Side-chain requirements of a minibinder against an IS200/IS605 family transposase

The surface covered on this IS200/IS605 family transposase comprises a β-strand with its flanking loops, a group of helices bearing hydrophobic side chains, and the C-terminal tail. A 79-residue minibinder meets it with strands, loops and a helix. All structures and binding changes described here are computed predictions rather than measurements.

Target sequence: MQPWEHSHQIKPAHEGGRQPPEKAMPQSYVNLIYHIVFSTKDRRPIITDAYRDRLHEYIGGVIRGQGSIALAINGMEDHVHVLAKLRQDKALSDVIRNLKASASGWIHDVFPKQQDFAWQNGYGAFTVSGSQIDVVRKYIADQAFHHQKRSFQDEFIALLRTNEIEFDERYLWK

Starting binder sequence: MIVIIKLSKKAFLEAEFEVDDGVLLKKLILHKKDGKKELLLEVDENGNIKHTEKQFAIAMIFFPIVMEKGFETFEKRNQ

Predicted starting complex, target first:
Amino acid sequence: MQPWEHSHQIKPAHEGGRQPPEKAMPQSYVNLIYHIVFSTKDRRPIITDAYRDRLHEYIGGVIRGQGSIALAINGMEDHVHVLAKLRQDKALSDVIRNLKASASGWIHDVFPKQQDFAWQNGYGAFTVSGSQIDVVRKYIADQAFHHQKRSFQDEFIALLRTNEIEFDERYLWK
Amino acid sequence: MIVIIKLSKKAFLEAEFEVDDGVLLKKLILHKKDGKKELLLEVDENGNIKHTEKQFAIAMIFFPIVMEKGFETFEKRNQ
């Protein structure tokens, strides 16, 4: 008699209760968490420590202003790492294009000596599951260490050995 | 877009990227020297990821080299 009402109210409401587009199906809980990397034009080391933190704050603000969640932002003089959960109705490439355009515009407006600042075309990204956010956040936080090429190579080889993955160093760095 | 990244004479990574204005890694397979394959990462169209914590940890080890090679391949196609 009333069993369907109790069961119905619980299930529809908990599945996110919304109609998914093909790309975003809420009760499958569409995962739009990305680790994104993009670089300065020709990897020029022009993101100096004089404004790097302000740039990272600005990028976070642009992400939040688009209705997305900025989970982590870090980087060095020639690149930026962004960990973000995007809105379901935002394509990844559109978010990155707007982010890069807004950031370069802000840099040009605020820092007169940075008029030749430009981003490299393109980006690299990978999807991050909700359970792995903290692992990726730590990876992003450790960027100064990973940016040191020799230390990175030594750590990479040590990890391959620890995990018993076959490699030949002559192939790795080509 | 599929990119092959050699680790040795017989072992390699097979990385599949979705391409638009950049590259998004969708699948990563480790091909071992004995011919065995290990799926490290696969992302479906809803963003669901099939991996164990061990597989993801191994994928994270490879991430810098995989993304660098993927981006380099992307740049060559767009030059």

Each variant is compared with its parent, the best design up to that point. Residues belong to the binder unless assigned to the target.

1. Gly47Arg alters a strand residue whose backbone hydrogen-bonds to target Asn31, and Phe62His a helix residue lying against target Phe156, Leu160 and Ile165. Should both be made, recognition is predicted to deteriorate sharply. No reliable binding mode emerges, perhaps because polar histidine suits that hydrophobic patch poorly or arginine crowds the space beside glycine. The starting design remains the parent.

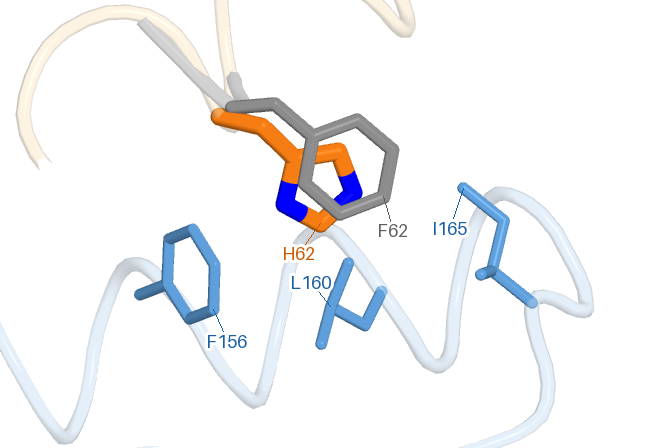
Phe62His is overlaid on the parent's pose, with the old side chain gray, the new one orange, and target Phe156, Leu160 and Ile165 blue. These views use one predicted model apiece and draw its polar contacts as dashes; a bond that most other predictions lack is treated as absent in the text.

2. Val23Lys changes a strand residue paired by its backbone with target Tyr123 and Ala125, while Phe71Gln replaces a helix ring touching target Gln120, Gly122 and Tyr123. For predicted binding, the pair is very harmful. The binder cannot be placed with confidence, so the loss of nonpolar surface is only a possible cause.

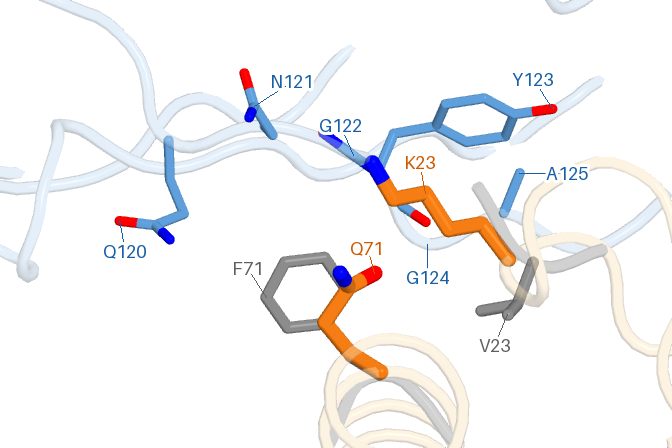
Val23Lys and Phe71Gln are overlaid on the parent's pose beside target Gln120 to Ala125.

3. Phe62Leu and Pro64Ile alter the helix where it meets target Phe156, Leu160 and Ile165, and target Tyr139 and Phe152, respectively. They are expected to make a far looser binder than the parent. The pose is uncertain, but since both new residues are hydrophobic, shape may matter as well as polarity.

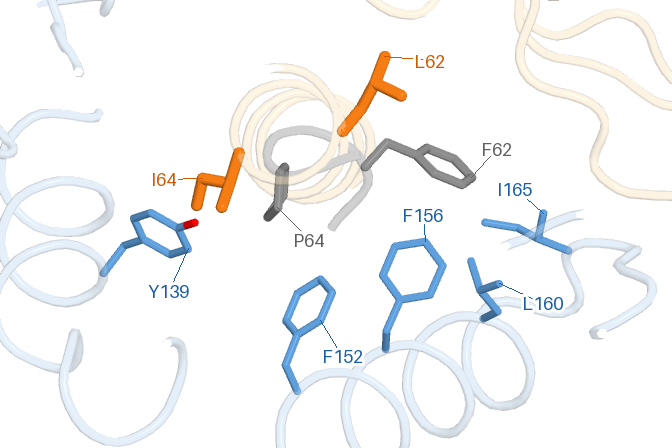
Phe62Leu and Pro64Ile are overlaid on the parent's pose among target Tyr139, Phe152, Phe156, Leu160 and Ile165.

4. Leu7Trp, in a loop, and Leu25Tyr, in a strand, change residues that form backbone hydrogen bonds with target Asp168 and Ala125, respectively. Should both be introduced, modelled recognition will deteriorate greatly. No dependable complex results, and the larger rings may obstruct the close approach that backbone pairing requires.

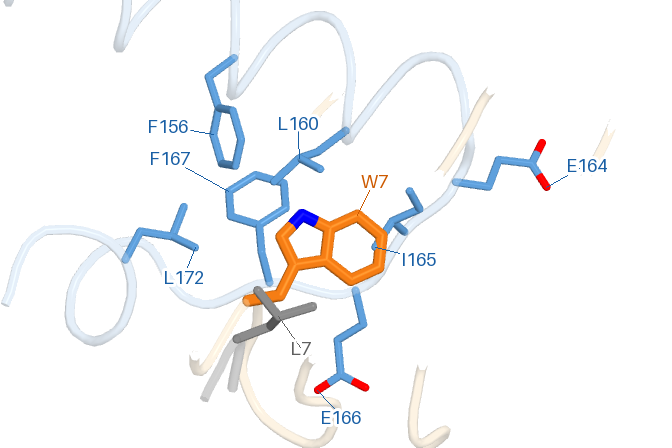
Leu7Trp is overlaid on the parent's pose near target Ile165, Glu166, Phe167 and Leu172.

5. Gly47Ile replaces the glycine bonded to target Asn31, and Ile65Glu a helix residue resting on target Phe156. For computed binding, the combination is severely harmful. The arrangement is unresolved, although burying a carboxylate against phenylalanine and adding bulk in place of glycine could each be costly.

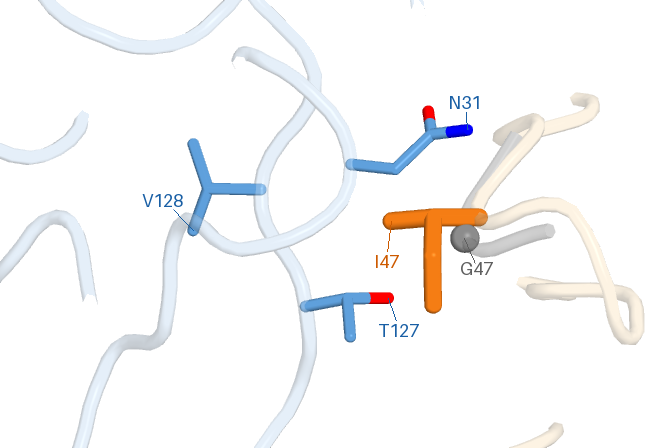
Gly47Ile is shown with target Asn31, Thr127 and Val128.

6. Val23Thr changes the strand residue paired with target Tyr123 and Ala125, and Phe62Tyr the ring against target Phe156, Leu160 and Ile165. The binder is predicted to be much looser than its parent and has no well-defined pose. Each replacement introduces a hydroxyl, which may be unfavorable if buried without a partner.

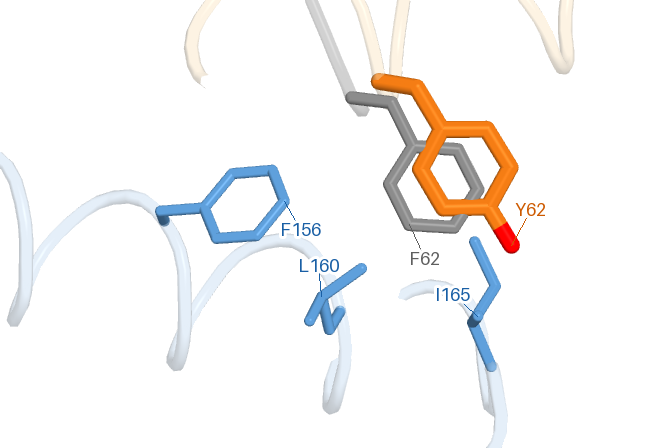
Phe62Tyr is shown with target Phe156, Leu160 and Ile165.

7. Leu25Phe alters a backbone partner of target Ala125, and Phe63Gln a helix residue touching target Phe126. Should both be made, recognition is expected to deteriorate markedly. Phe25 keeps the backbone bond, both new residues touch target Phe126, and Gln63 hydrogen-bonds to target His35, but Met60 loses contact with target Phe126. The added bond may not compensate for disturbed hydrophobic packing.

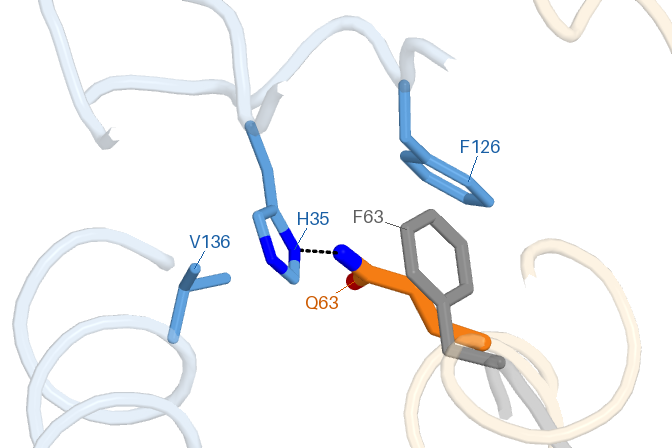
Phe63Gln is shown with target His35, Phe126 and Val136.

8. Lys69Leu and Phe74Ser replace helix residues that, respectively, hydrogen-bond to the backbone of target Lys174 and cover target Gly122. For modelled binding, they are very harmful. No trustworthy pose is available, but leucine's side chain cannot donate that bond and serine offers little packing surface, so either might contribute.

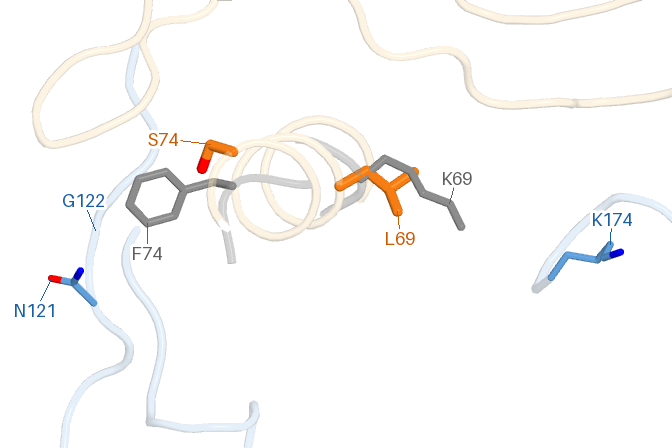
Lys69Leu and Phe74Ser are shown with target Asn121, Gly122 and Lys174.

9. Leu24Phe changes a strand residue seated among target Tyr34, Leu92, Ala125 and Phe126, and Asn46Trp a loop residue sharing a backbone bond with target Asn31. Together they yield a far looser binder in the prediction. Its placement is doubtful; the leucine's pocket may be too small for a ring, though tryptophan could equally be responsible.

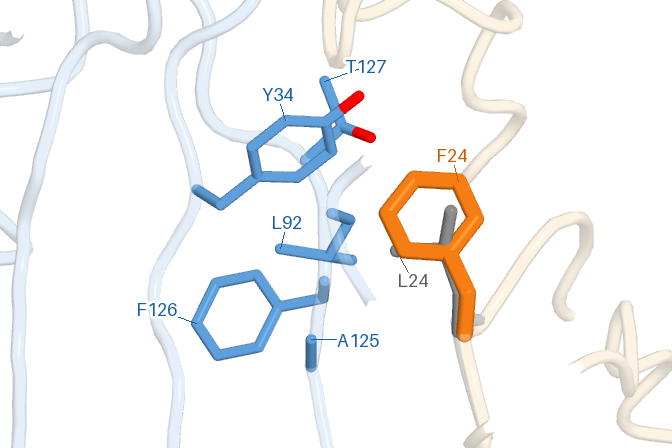
Leu24Phe is overlaid on the parent's pose among target Tyr34, Leu92, Ala125 and Phe126.

10. Asp20Gln alters a loop residue hydrogen-bonded to target Tyr123, and Phe56Val a helix residue against target Gln132. Should both be made, computed recognition will deteriorate steeply. Gln20 bonds to target Ser93 instead, Val56 still reaches target Gln132, and Ala11 leaves target Glu166. These modest shifts do not readily explain so large an effect.

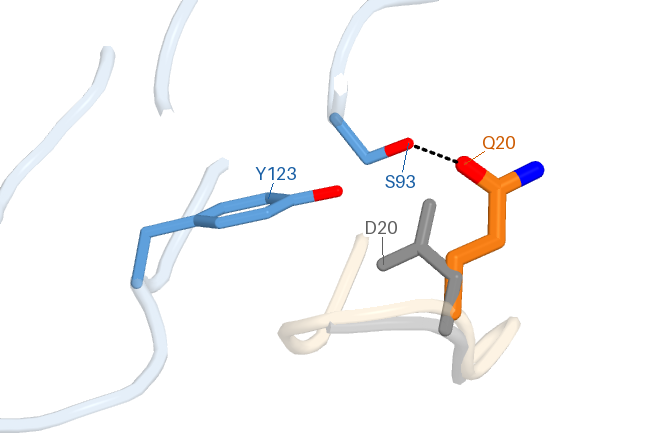
Asp20Gln is shown with target Ser93 and Tyr123.

11. Lys6Met replaces a strand residue lying on target Tyr171, and Gly22Thr a loop residue grazing target Gly122 and Tyr123. For predicted binding, the pair is highly detrimental. No convincing complex forms, possibly because the loop needs a backbone conformation most accessible to glycine.

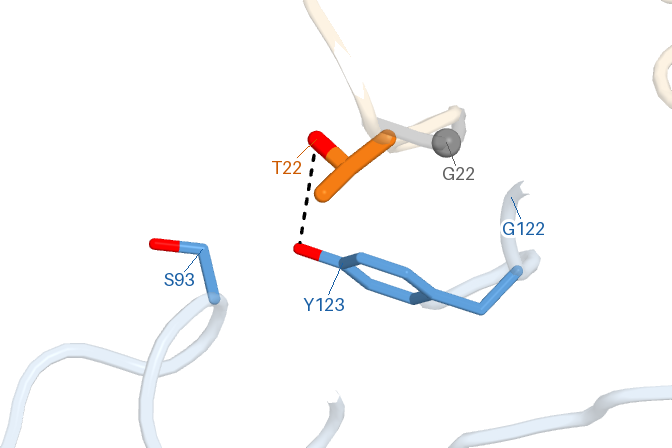
Gly22Thr is shown with target Ser93, Gly122 and Tyr123.

12. Leu41Tyr changes a strand residue without persistent target contact, and Ile49Phe one lying along target Thr127, Val128 and Ser129. They are predicted to make a tighter binder than the parent. Tyr41 hydrogen-bonds to the backbone of target Thr127, while Phe49 keeps the old contacts and adds target Asn31. These gains apparently outweigh the loss of Val43's contact with target Thr127 and of the bonds from Asn46 and Gly47 to target Asn31. This variant becomes the parent.

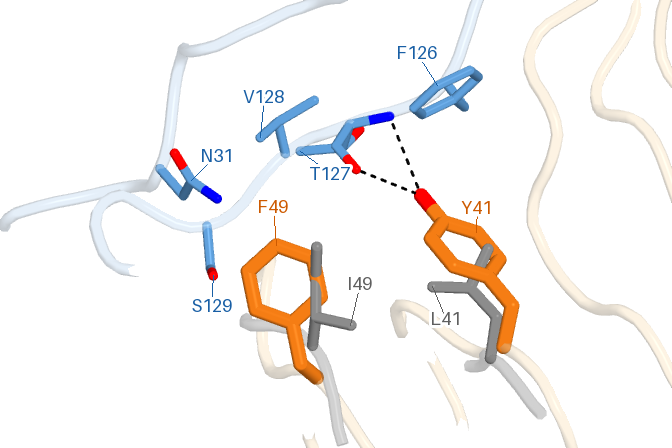
Leu41Tyr and Ile49Phe are shown with target Asn31 and Phe126 to Ser129.

13. Leu24Ile alters the residue now touching target Tyr34, Ala125 and Phe126, and Phe49Val the ring against target Asn31 and Thr127 to Ser129. Should both be made, recognition is predicted to deteriorate. Ile24 trades target Tyr34 and Phe126 for target Leu92 and Tyr123, while Val49 retains only target Thr127 and Ser129. Branching nearer the backbone may fit position 24 poorly, though this is not isolated. The parent is retained.

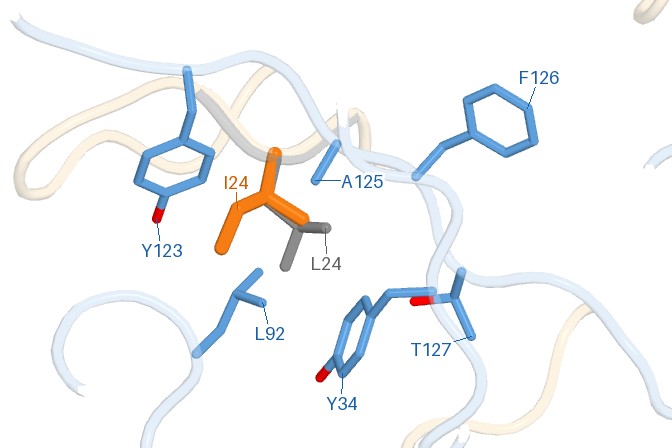
Leu24Ile is shown with target Tyr34, Leu92, Tyr123, Ala125 and Phe126.

14. Phe49Val removes the same ring, now alongside Phe71Met, at the helix position facing target Gln120, Gly122 and Tyr123. For modelled binding, this pair is beneficial. Val49 touches target Thr127 to Ser129, and Met71 meets target Val37, Tyr123 and Gly124. Asp20 gains a hydrogen bond to target Ser93 as Glu75 loses one to target Gln120. Since Phe49Val also occurs in the preceding variant, the difference probably lies with its partner, flexible methionine perhaps fitting the target's strands better. Both replacements are carried forward.

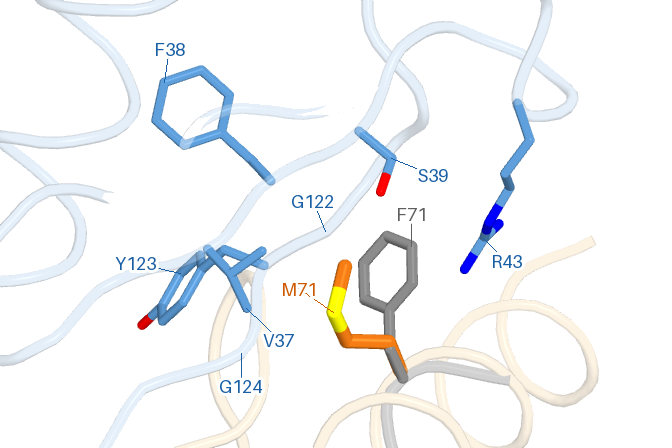
Phe71Met is shown with target Val37, Arg43 and Gly122 to Gly124.

15. Gly22Tyr changes the loop glycine skirting target Gly122 and Tyr123, and Asn48Val a strand residue in marginal contact with target Tyr29 and Asn31. The expected result is a far looser binder than the parent, with no reliable pose. As in variant 11, the loop may not tolerate losing glycine, and the parent stands.

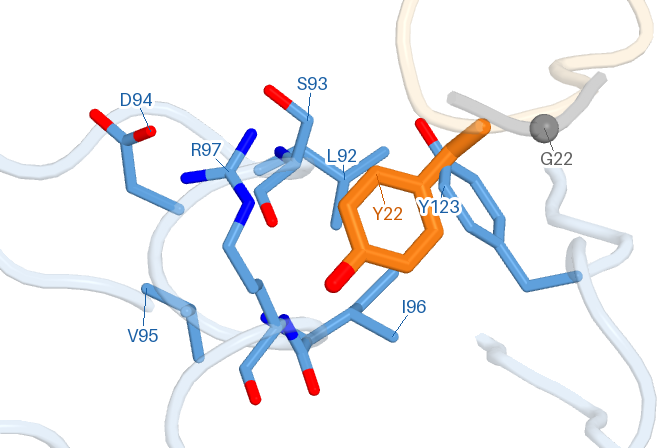
Gly22Tyr is overlaid on the parent's pose near target Leu92 to Arg97 and Tyr123.

16. Tyr41Leu reverts the residue bonded to target Thr127, and Met67Tyr replaces a helix residue spanning target Val37, Gly124, Ala125 and Phe126. Should both be made, predicted recognition will deteriorate. Leu41 only brushes target Thr127, and Tyr67 keeps just target Val37 and Gly124. Asp20 and Met71 gain packing against target Ser93 and Gly122, respectively, but hydrogen bonds to target Tyr123 and Gln132 disappear, as does Pro64's contact with target Tyr139. Either the missing hydroxyl at 41 or the rigid ring at 67 could be responsible, and neither replacement is kept.

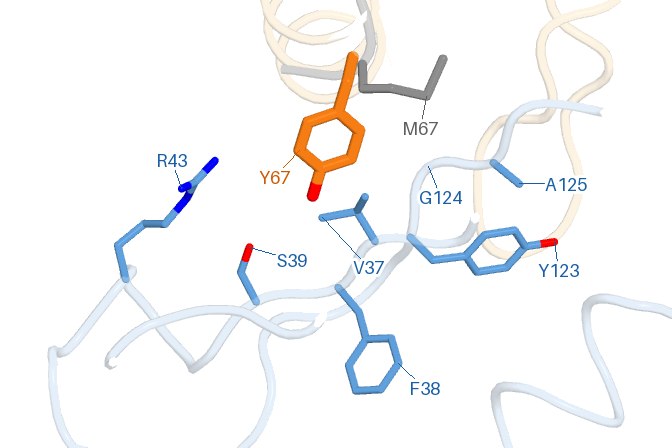
Met67Tyr is shown with target Val37, Gly124 and Ala125.

Variant 14 is the best design overall. It differs from the start by Leu41Tyr, Ile49Val and Phe71Met, and its predicted binding is far better.

Final binder sequence: MIVIIKLSKKAFLEAEFEVDDGVLLKKLILHKKDGKKELLYEVDENGNVKHTEKQFAIAMIFFPIVMEKGMETFEKRNQ

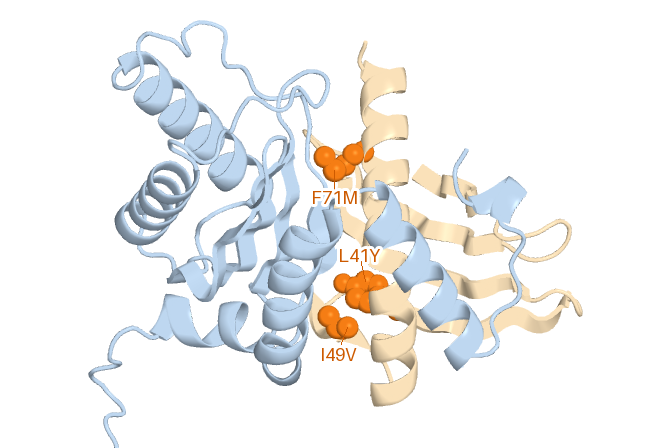
The final complex shows the target in pale blue and the binder in pale orange, with side chains that differ from the start as orange spheres.

The predictions favor a binder that pairs the backbone of positions 23 and 25 with target Tyr123 and Ala125, and seats Leu24 beside target Tyr34 and Phe126. Its helix presents a nonpolar face, with Met60 and Pro64 against target Tyr139, Ile61, Phe62 and Ile65 around target Phe156, and Phe63 on target Phe126. Flexible methionines at 67 and 71 suit the surface at target Val37, tyrosine at 41 offers a hydrogen bond to the target backbone, and a hydrophobic residue as small as valine can serve at 49. Polar contacts complete the interface, notably Asp20 with target Ser93 and Tyr123, Asp21 with target Arg97, Lys69 with target Lys174, and Glu75 with target Arg43.

Because replacements come in pairs, preferences at single positions remain inferences. With that limit, the predictions disfavor polar groups on the helix's nonpolar face, departures from Phe62 or Leu24 even when conservative, and larger residues in place of Gly22 or Gly47.